# Fitting a nanobody to the helical face of a PIN-family toxin

How does a binder cover an oily patch when charged side chains stand all around it? That is the problem posed by this site on a putative PIN-family toxin component from a Lentisphaeria bacterium. One helix presents isoleucines among glutamate, lysine and arginine, with a phenylalanine and a leucine-rich stretch nearby. Burying the hydrocarbon is favorable, but burying a charge without a partner is costly.

Nothing here comes from a lab measurement: the structures and the effect of every change are computed.

Target sequence: MMFYAVIDTNVLVSALLNINSNPGIVLCSVFNGQTTPLINTDILAEYREVLARKKFHFPKETVDIILKRLENSSLKTEEIPAEFPEVSDPKDRCFFAVTMAARQTEEALLITGNIRHFPQQPFVVTPAQFVEMLHNRA

Starting nanobody: EVQLVESGGGLVQPGGSLRLSCAASGYSISGAIMGWYRQAPGKGREFVAAIFWDGEADYADSVKGRFTISRDNSKNTVYLQMNSLRAEDTAVYYCAALRFSRGIQLYWGQGTQVTVSS

The predicted pose of the binder on its target:
């Protein structure tokens, strides 16, 4: 069974810091074909910017491989041209807007460790919650 | 000790083909992500292609459709078939192996020169 998900940038950061964590399992589910990531140009640009930050010490070449796989595994999903004042951070609005656009045609999820930054909805889930969903559909 | 040894580089005319090989020793490639990068004089190292343990491959936009990465786990070797070569493909090509364990481990070969010129 295929999942469709917008993945918050910090989930990717956490995955690369510890691949054995719940965020790591989320990323591996993309590599294994269990999860189709949903992105747009702005989300991909944010991934590149954040993962390149010196404080993380991620090798550039590793980031290149991961982002190319994410890009090639993804469905490109444009934002709904709508306002989400309930999401105060503009970057979080982009993630939510892409999720809402995808939900017009798919049962898309938003996977984030910062669940309190988003409206309380059943499709906004933490990495731990998503890992439980993966196990239940296995 | 992990070693990656590239071979198959050389001089080729535009429109020609070349096949690069990367033989690994001290390390099994069967569970790794293997990749090719290239570096032209005065430029940074750029991603060319990667192949995952299941054979799924990703390519830079500039080489997609012309280059094919493949792996032969029984020979512990990864390949890059380069077709329709152009002058801008001239570079030193490096094999890379990426392994996740407790951290990210990235290994490099010494490189092989590819020159595309008439």
């Amino acid at each position: 069974m295929m999942f469709y998900a917008v993945i918050d940038t910090n989930v990717l950061v956490s995955a690369l810091l510890n691949i054995n964590s719940n965020p790591g399992i989320v990323l591996c589910s993309v590599f294994n074909g269990q999860t189709t990531p949903l992105i747009n140009t702005d989300i991909l640009a944010e991934y590149r910017e954040v993962l390149a930050r010196k404080k993380f010490h991620f090798p550039k070449e590793t980031v290149d491989i991961i982002l190319k796989r994410l890009e090639n595994s993804s469905l490109k999903t444009e934002e709904i041209p709508a306002e989400f004042p309930e999401v105060s951070d503009p970057k979080d609005r982009c993630f939510f807007a892409v999720t809402m656009a995808a939900r017009q045609t798919e049962e898309a999820l938003l996977i984030t460790g910062n669940i309190r930054h988003f409206p309380q909805q059943p499709f906004v889930v933490t990495p731990a919650q998503f890992v439980e969903m993966l196990h239940n559909r296995a | 000790e992990v070693q990656l040894v590239e071979s198959g580089g050389g001089l080729v005319q535009p429109g020609g083909s070349l096949r690069l090989s990367c033989a690994a020793s001290g390390y099994s490639i069967s569970g790794a992500i293997m990749g090719w990068y290239r570096q032209a004089p005065g430029k940074g190292r750029e991603f060319v292609a990667a192949i995952f343990w299941d054979g799924e491959a990703d390519y830079a936009d500039s080489v997609k459709g012309r280059f094919t990465i493949s792996r032969d786990n029984s020979k512990n070797t990864v390949y890059l078939q380069m077709n329709s070569l152009r002058a801008e493909d001239t570079a030193v090509y490096y094999c890379a192996a990426l392994r996740f364990s407790r951290g990210i481990q990235l290994y490099w070969g010494q490189g092989t020169q590819v020159t595309v010129s008439s």

Residues are numbered sequentially along each chain, without an antibody numbering scheme. At the start, the binder's Ile33, Tyr37, Phe47, Ala50, Phe52 and Leu98 gather around target Ile65. The binder's CDR2 loop faces target Phe31 and Arg69, while CDR3 reaches Thr62 and Ile19. Each mutant is made from the running best and compared with it.

## CDR2 beside Ile65 and Phe31

What does A50V do in CDR2?

Prediction: It is tolerated, with no clear shift, and the running best stays. Binder Ala50 rests against target Ile65, yet the larger valine only grazes it. Binder Tyr37 and Phe47 also lose their packing there, and Tyr37 gives up a hydrogen bond to the backbone of target Glu61. A new salt bridge from binder Asp54 to target Arg69 may offset this.

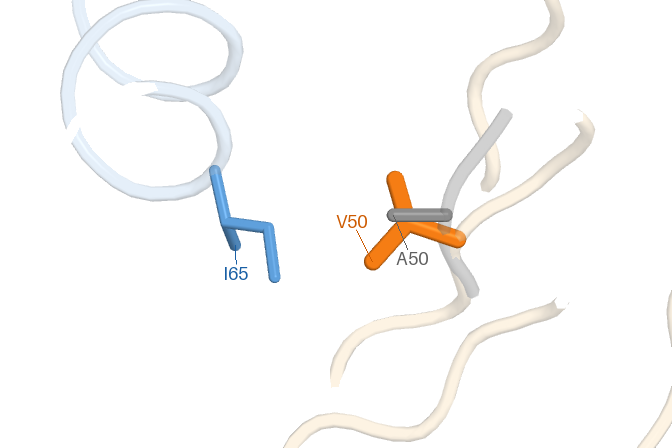
A50V is shown beside target Ile65, with the old side chain gray, the new one orange and target residues blue, as in all the close-ups. Dashes in these pictures mark polar contacts in a single prediction; the discussion ignores those that don't recur across predictions.

What happens when D54G removes a CDR2 side chain?

Prediction: Computed binding goes up sharply, and this mutant becomes the running best. Binder Asp54 only brushes target Phe31, and glycine has no steady contact. Binder Glu56 even loses a backbone hydrogen bond to target Arg69, so the contacts do not explain the gain. Possibly a carboxylate is unwelcome beside an aromatic ring, or glycine lets the loop turn more easily.

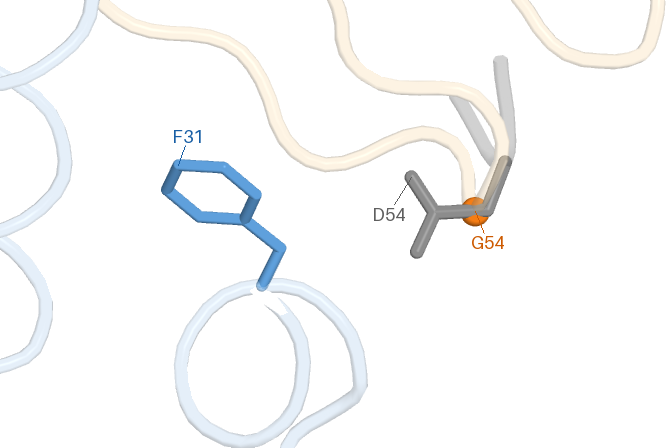
D54G is shown near target Phe31.

## CDR1 and CDR3 along the hydrophobic patch

Does R102S, in CDR3, make a difference?

Prediction: The effect is about neutral, and the change is not kept. Binder Arg102 only skims target Asn20, and serine lies just as loosely by Leu17, Asn18 and Asn20. Binder Phe100 loses contact with target Phe31. The arginine's length and charge seem to contribute little at this edge.

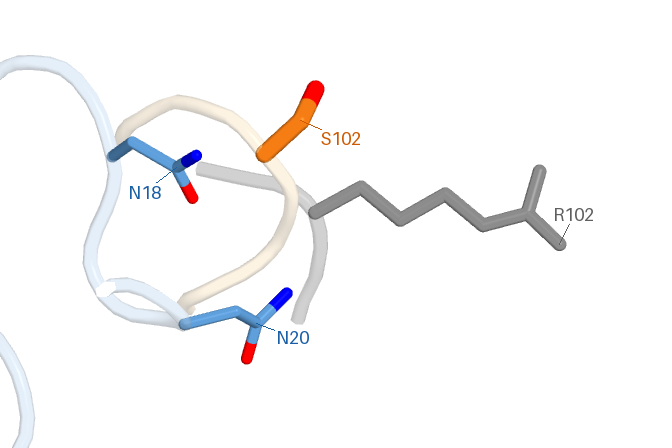
R102S is shown with target Asn18 and Asn20.

How does I33L, a swap between isomers in CDR1, fare?

Prediction: It brings a large predicted loss and is dropped. Binder Ile33 packs against target Ile65, but with leucine the model cannot place the nanobody reliably. The two side chains are equally large and similarly oily, so shape is the likely issue: isoleucine branches next to the backbone, leucine one carbon farther out.

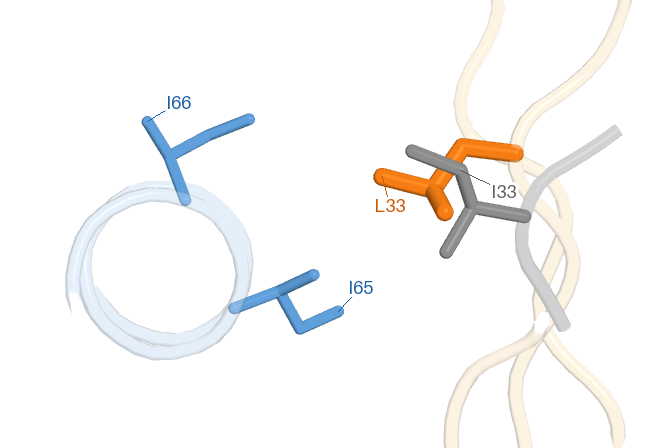
I33L is shown with target Ile65 and Ile66.

What comes of combining S101P, I104L and L106A in CDR3?

Prediction: The mutant is predicted to bind much worse, so the running best holds. Binder Ser101 makes a backbone hydrogen bond with target Asn20, which disappears with proline, a residue that lacks an amide hydrogen and restricts the loop. Leu104 still meets target Leu16 and Thr62, while Ala106 loses leucine's light touch on Pro59 and Glu61. The salt bridge from binder Asp61 to target Lys68 also goes. Proline is a plausible cause, but no change is tested alone.

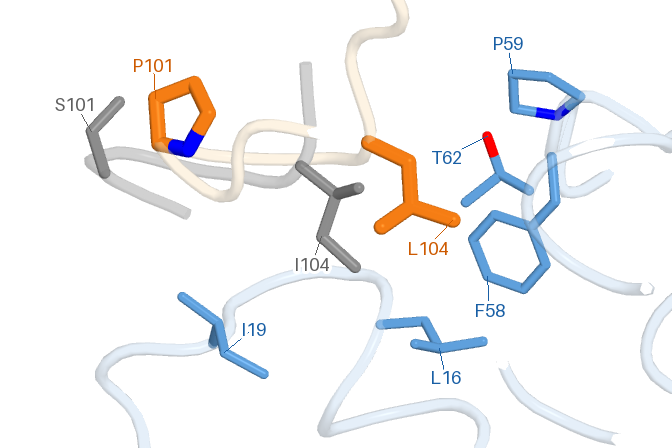
I104L and S101P are shown with target Leu16, Ile19, Phe58, Pro59 and Thr62.

And the CDR3 pair L98Y and I104V?

Prediction: The predicted effect is positive, and both changes enter the running best. Binder Tyr98 covers target Thr62 and Ile65, as leucine does. Val104 keeps target Leu16 and Thr62 and adds Phe58 and Pro59, despite being smaller than isoleucine. Binder Phe100 gains Leu16 and Thr62 as well, and Trp53 reaches target Cys28. CDR3 appears to settle more closely, outweighing the loss of Tyr37's hydrogen bond and some packing on Ile65. The two changes share the credit.

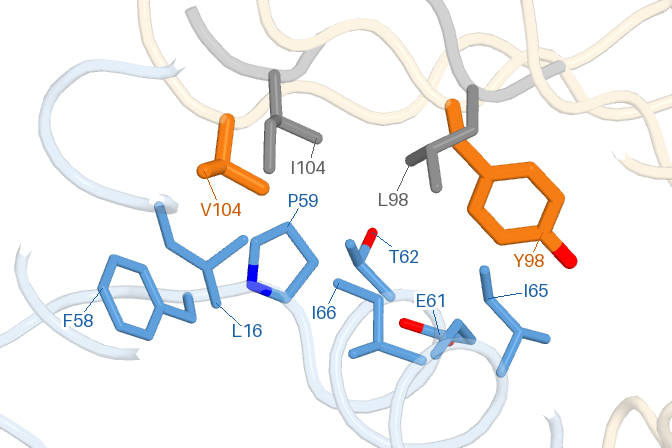
I104V and L98Y are shown with target Leu16, Phe58, Pro59, Glu61, Thr62, Ile65 and Ile66.

## CDR2 around Arg69, with CDR3 near Thr62

What if F52Y in CDR2 accompanies the reversal Y98L?

Prediction: The pair is predicted to be very damaging and is set aside. Binder Tyr52 keeps phenylalanine's contacts with target Phe31, Ile65 and Arg69, and adds a hydrogen bond to the Ile65 backbone. Leu98 still meets Thr62 and Ile65. However, binder Phe100 lets go of target Leu16 and Thr62, and Glu56 no longer packs against Arg69. This loosening may matter more than the new bond.

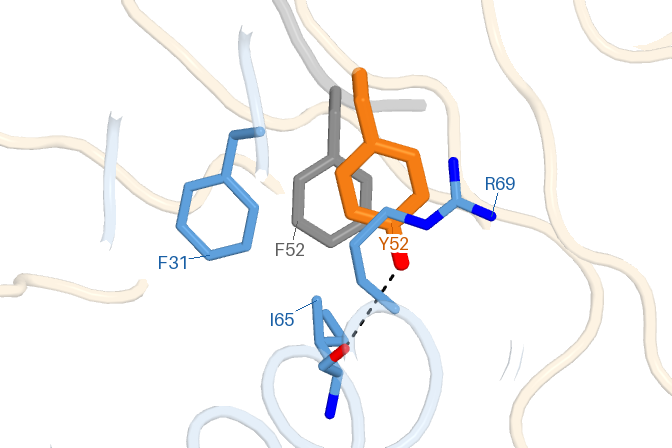
F52Y is shown with target Phe31, Ile65 and Arg69.

How does CDR2 respond to W53P, E56G and A57T together?

Prediction: This is a predicted gain, and all three are carried forward. Binder Trp53 lies against target Cys28 and Phe31, whereas proline only brushes Phe31 and Asn32. Gly56 gives up glutamate's salt bridge with target Arg69, and Thr57 stays as peripheral as alanine. The lost contacts cannot account for an improvement. Proline and glycine may favor a loop shape that suits the site, though their roles are not separated.

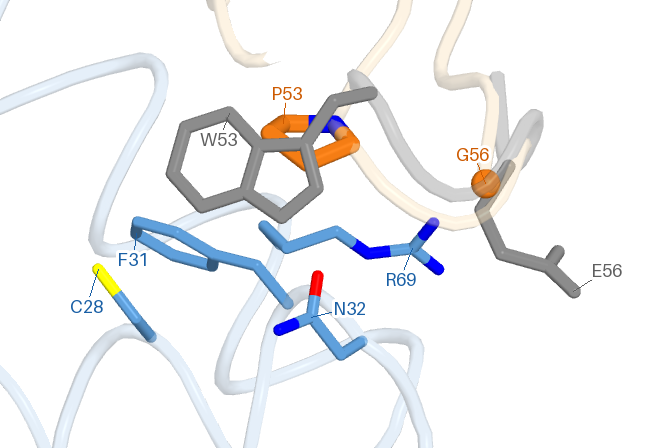
W53P and E56G are shown with target Cys28, Phe31, Asn32 and Arg69.

What does F52Y do on its own?

Prediction: Computed binding is essentially level, and Phe52 stays. Tyrosine hydrogen-bonds to the backbone of target Ile65 and keeps Ile65 and Arg69 covered, but leaves Phe31. Binder Gly54 gains a backbone hydrogen bond with Phe31, and Ala50 meets Ile65. Meanwhile binder Ile33 loses its packing on Ile65, and Asp58 its packing on Arg69. The exchanges seem to cancel.

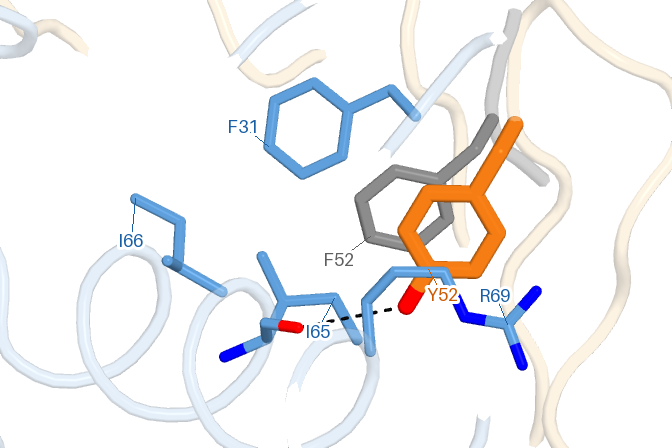
F52Y is shown with target Phe31, Ile65, Ile66 and Arg69.

Can the acidic side chain move along CDR2, through G56E and D58G?

Prediction: The mutant is predicted to bind far worse and is discarded. In the running best, binder Asp58 lies against target Lys68, Arg69 and Asn72, forming a salt bridge with the arginine and a hydrogen bond with the asparagine. Gly56 is only lightly in touch with Arg69. The mutant has no dependable docked position, which suggests that glutamate at 56 cannot stand in for aspartate at 58.

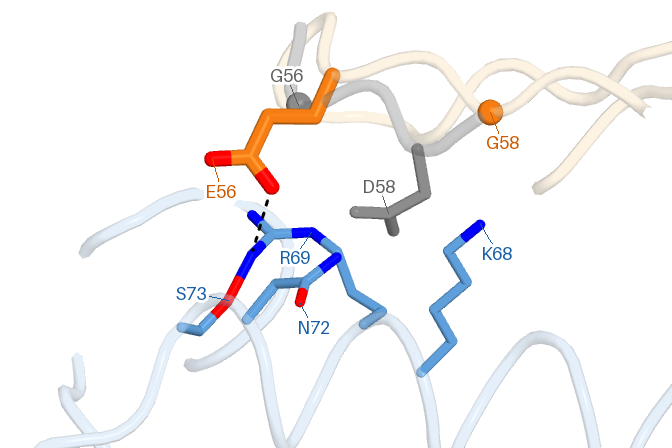
D58G and G56E are shown with target Lys68, Arg69, Asn72 and Ser73.

What follows from F52Y, D58G and Y98L in one mutant?

Prediction: The trio is predicted to be tolerated, roughly matching the running best without replacing it. Binder Gly58 loses aspartate's polar bonds, but Tyr52 hydrogen-bonds to the backbone of target Ile65 and Arg69. Leu98 keeps Thr62 and trades Ile65 for Ile66. Binder Tyr37 regains its bond to target Glu61, and Ala50 and Pro53 add packing, while Phe100 and Val104 leave Thr62. This rearrangement may compensate for the missing salt bridge.

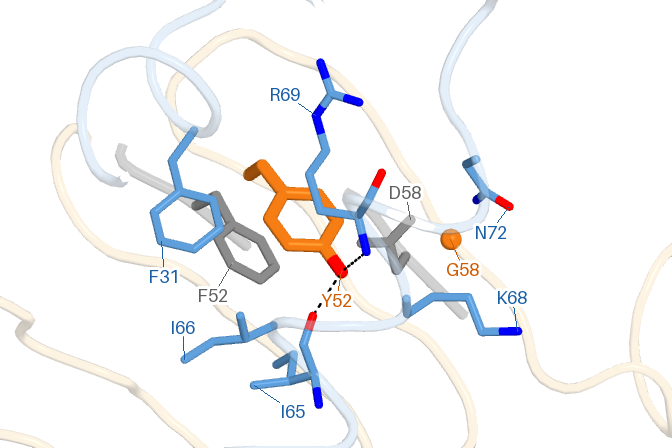
F52Y and D58G are shown with target Phe31, Ile65, Ile66, Lys68, Arg69 and Asn72.

How do F52Y and Y98L fare in the present loop, with Asp58 retained?

Prediction: Computed binding goes down steeply, and neither is kept. Binder Tyr52 loses target Phe31 and makes no hydrogen bond, while Leu98 holds only Thr62. Binder Phe100 shifts from target Leu16 and Thr62 to Phe31, and Val104 leaves Pro59. Since F52Y alone is neutral, Leu98 appears harmful in this setting, although the pair is accepted alongside Gly58.

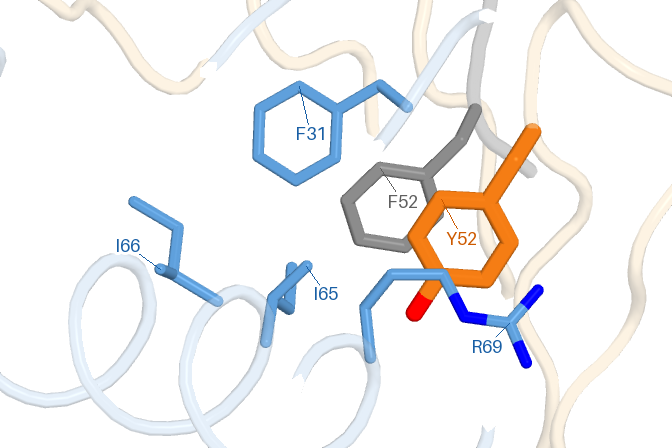
F52Y is shown with target Phe31, Ile65, Ile66 and Arg69.

## CDR3 beside Leu16 and Glu61

What is the effect of T57S in CDR2 with F100I and L106G in CDR3?

Prediction: It is strongly negative, and the running best is unchanged. Binder Ser57, like threonine, hardly reaches target Arg69. Ile100 keeps target Leu16 and Ile19 but lacks phenylalanine's contact with Thr62, and Gly106 abandons leucine's packing against Glu61. Binder Asp58 also slips off target Lys68. A few contacts form elsewhere, but the smaller CDR3 side chains probably cover the surface less well. No single change can be blamed.

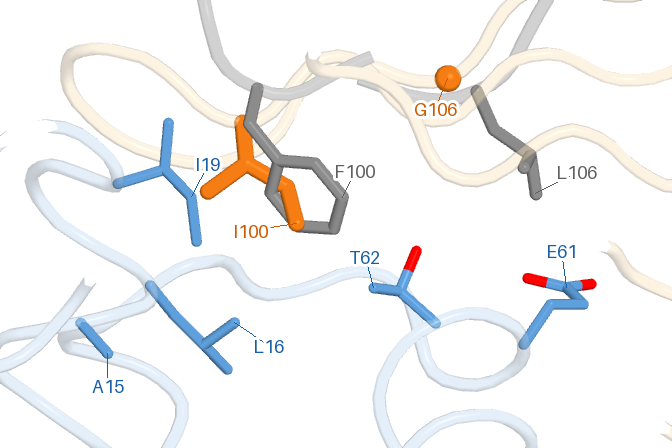
F100I and L106G are shown with target Ala15, Leu16, Ile19, Glu61 and Thr62.

## Position 58 and the basic patch

What does D58G do by itself?

Prediction: It causes a large predicted loss and is rejected. Glycine cannot supply the salt bridge to target Arg69 or the side-chain hydrogen bond to Asn72, and no convincing complex emerges. With the change isolated, binder Asp58 looks like an anchor for the running best.

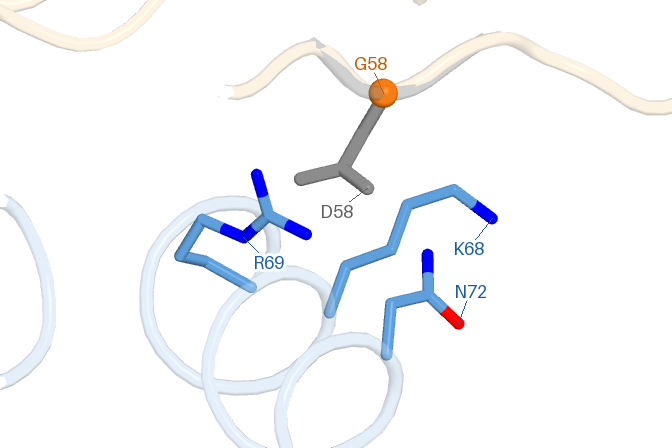
D58G is shown near target Lys68, Arg69 and Asn72, with the mutant laid onto the earlier design's pose.

Does pairing F52Y with D58G alter that?

Prediction: This mutant too is predicted to bind much worse than the running best and is not kept. Its placement is uncertain, so it is unclear whether binder Tyr52 retains phenylalanine's contacts with target Phe31, Ile65 and Arg69. Tyrosine alone does not make up for the aspartate. The tolerated triple mutant also has Leu98, suggesting that these positions act together.

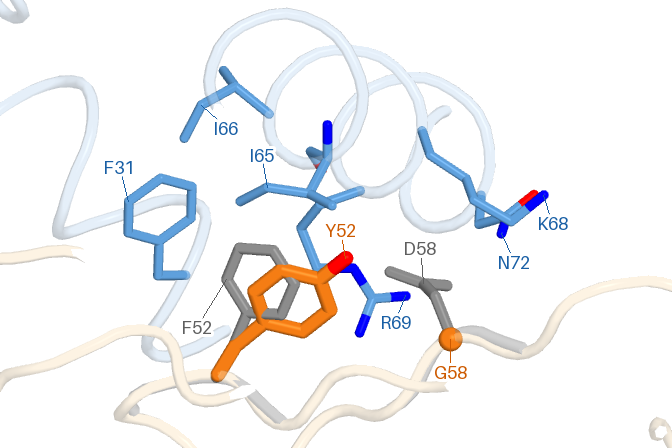
F52Y and D58G are shown with target Phe31, Ile65, Ile66, Lys68, Arg69 and Asn72, with the mutant laid onto the earlier design's pose.

## Position 98 opposite Thr62

What happens when Y98S puts a small polar residue in CDR3?

Prediction: The change is predicted to be advantageous and gives a new running best. Binder Tyr98 packs against target Thr62 and Ile65. Serine leaves Ile65 but keeps Thr62 and hydrogen-bonds to it. Binder Ile33 and Phe52 now reach target Ile66, although Ile33 loses Phe31 and Phe100 loses Thr62. A short hydroxyl side chain plausibly suits the threonine and lets its neighbors move closer.

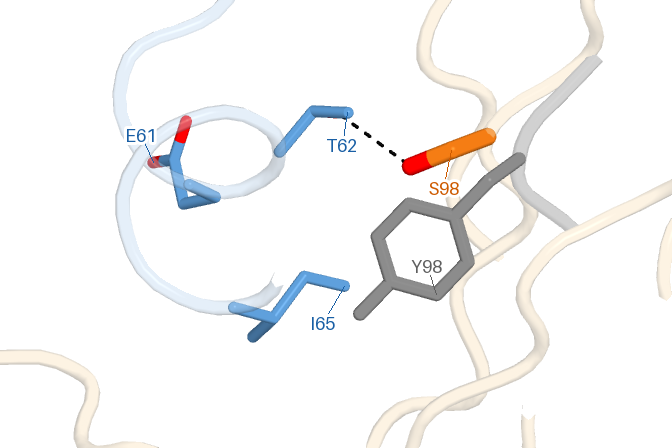
Y98S is shown with target Glu61, Thr62 and Ile65.

## What this target asks of a binder

The Y98S mutant is the best design overall, with a confidently modelled interface and much better predicted binding than the start. It carries W53P, D54G, E56G, A57T, L98S and I104V.

Final nanobody: EVQLVESGGGLVQPGGSLRLSCAASGYSISGAIMGWYRQAPGKGREFVAAIFPGGGTDYADSVKGRFTISRDNSKNTVYLQMNSLRAEDTAVYYCAASRFSRGVQLYWGQGTQVTVSS

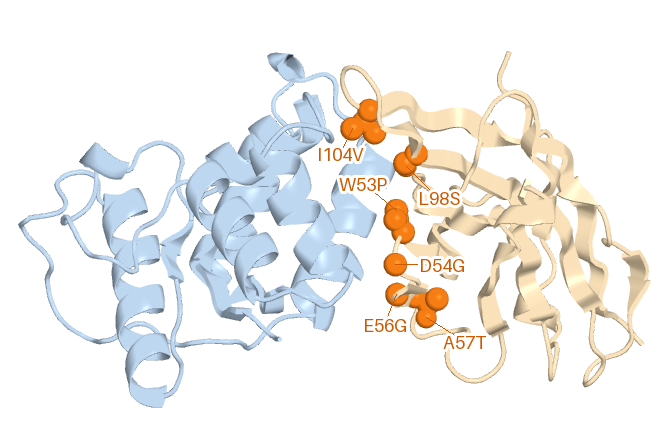
The whole final complex is shown with the target pale blue, the binder pale orange and the side chains that differ from the start as orange spheres.

The predictions favor a closely fitted hydrophobic center, with binder Ile33, Phe47 and Phe52 over target Ile65, and Phe52 extending to Phe31 and Ile66. In CDR3, the preferred design has Phe100 against target Ile19 and Ile66, compact Val104 against Leu16, Pro59 and Thr62, and Leu106 against Pro59 and Glu61. Binder Gly103 adds a backbone hydrogen bond with target Leu17, while framework Tyr37 and Trp108 flank Glu61.

Polar side chains are favored where they meet a well-placed partner: binder Asp58 with target Arg69 and Asn72, and binder Ser98 with target Thr62. Between positions 53 and 57, the predictions prefer small, uncharged residues, including glycine at 54.

They argue against leucine at 33, against removing Asp58 without compensating changes, and against the combinations that put proline at 101 or shrink 100 and 106. Extra bulk at 50 or a hydroxyl at 52 brings no predicted benefit alone. Because positions 52, 58 and 98 appear to depend on one another, changes there are best judged together.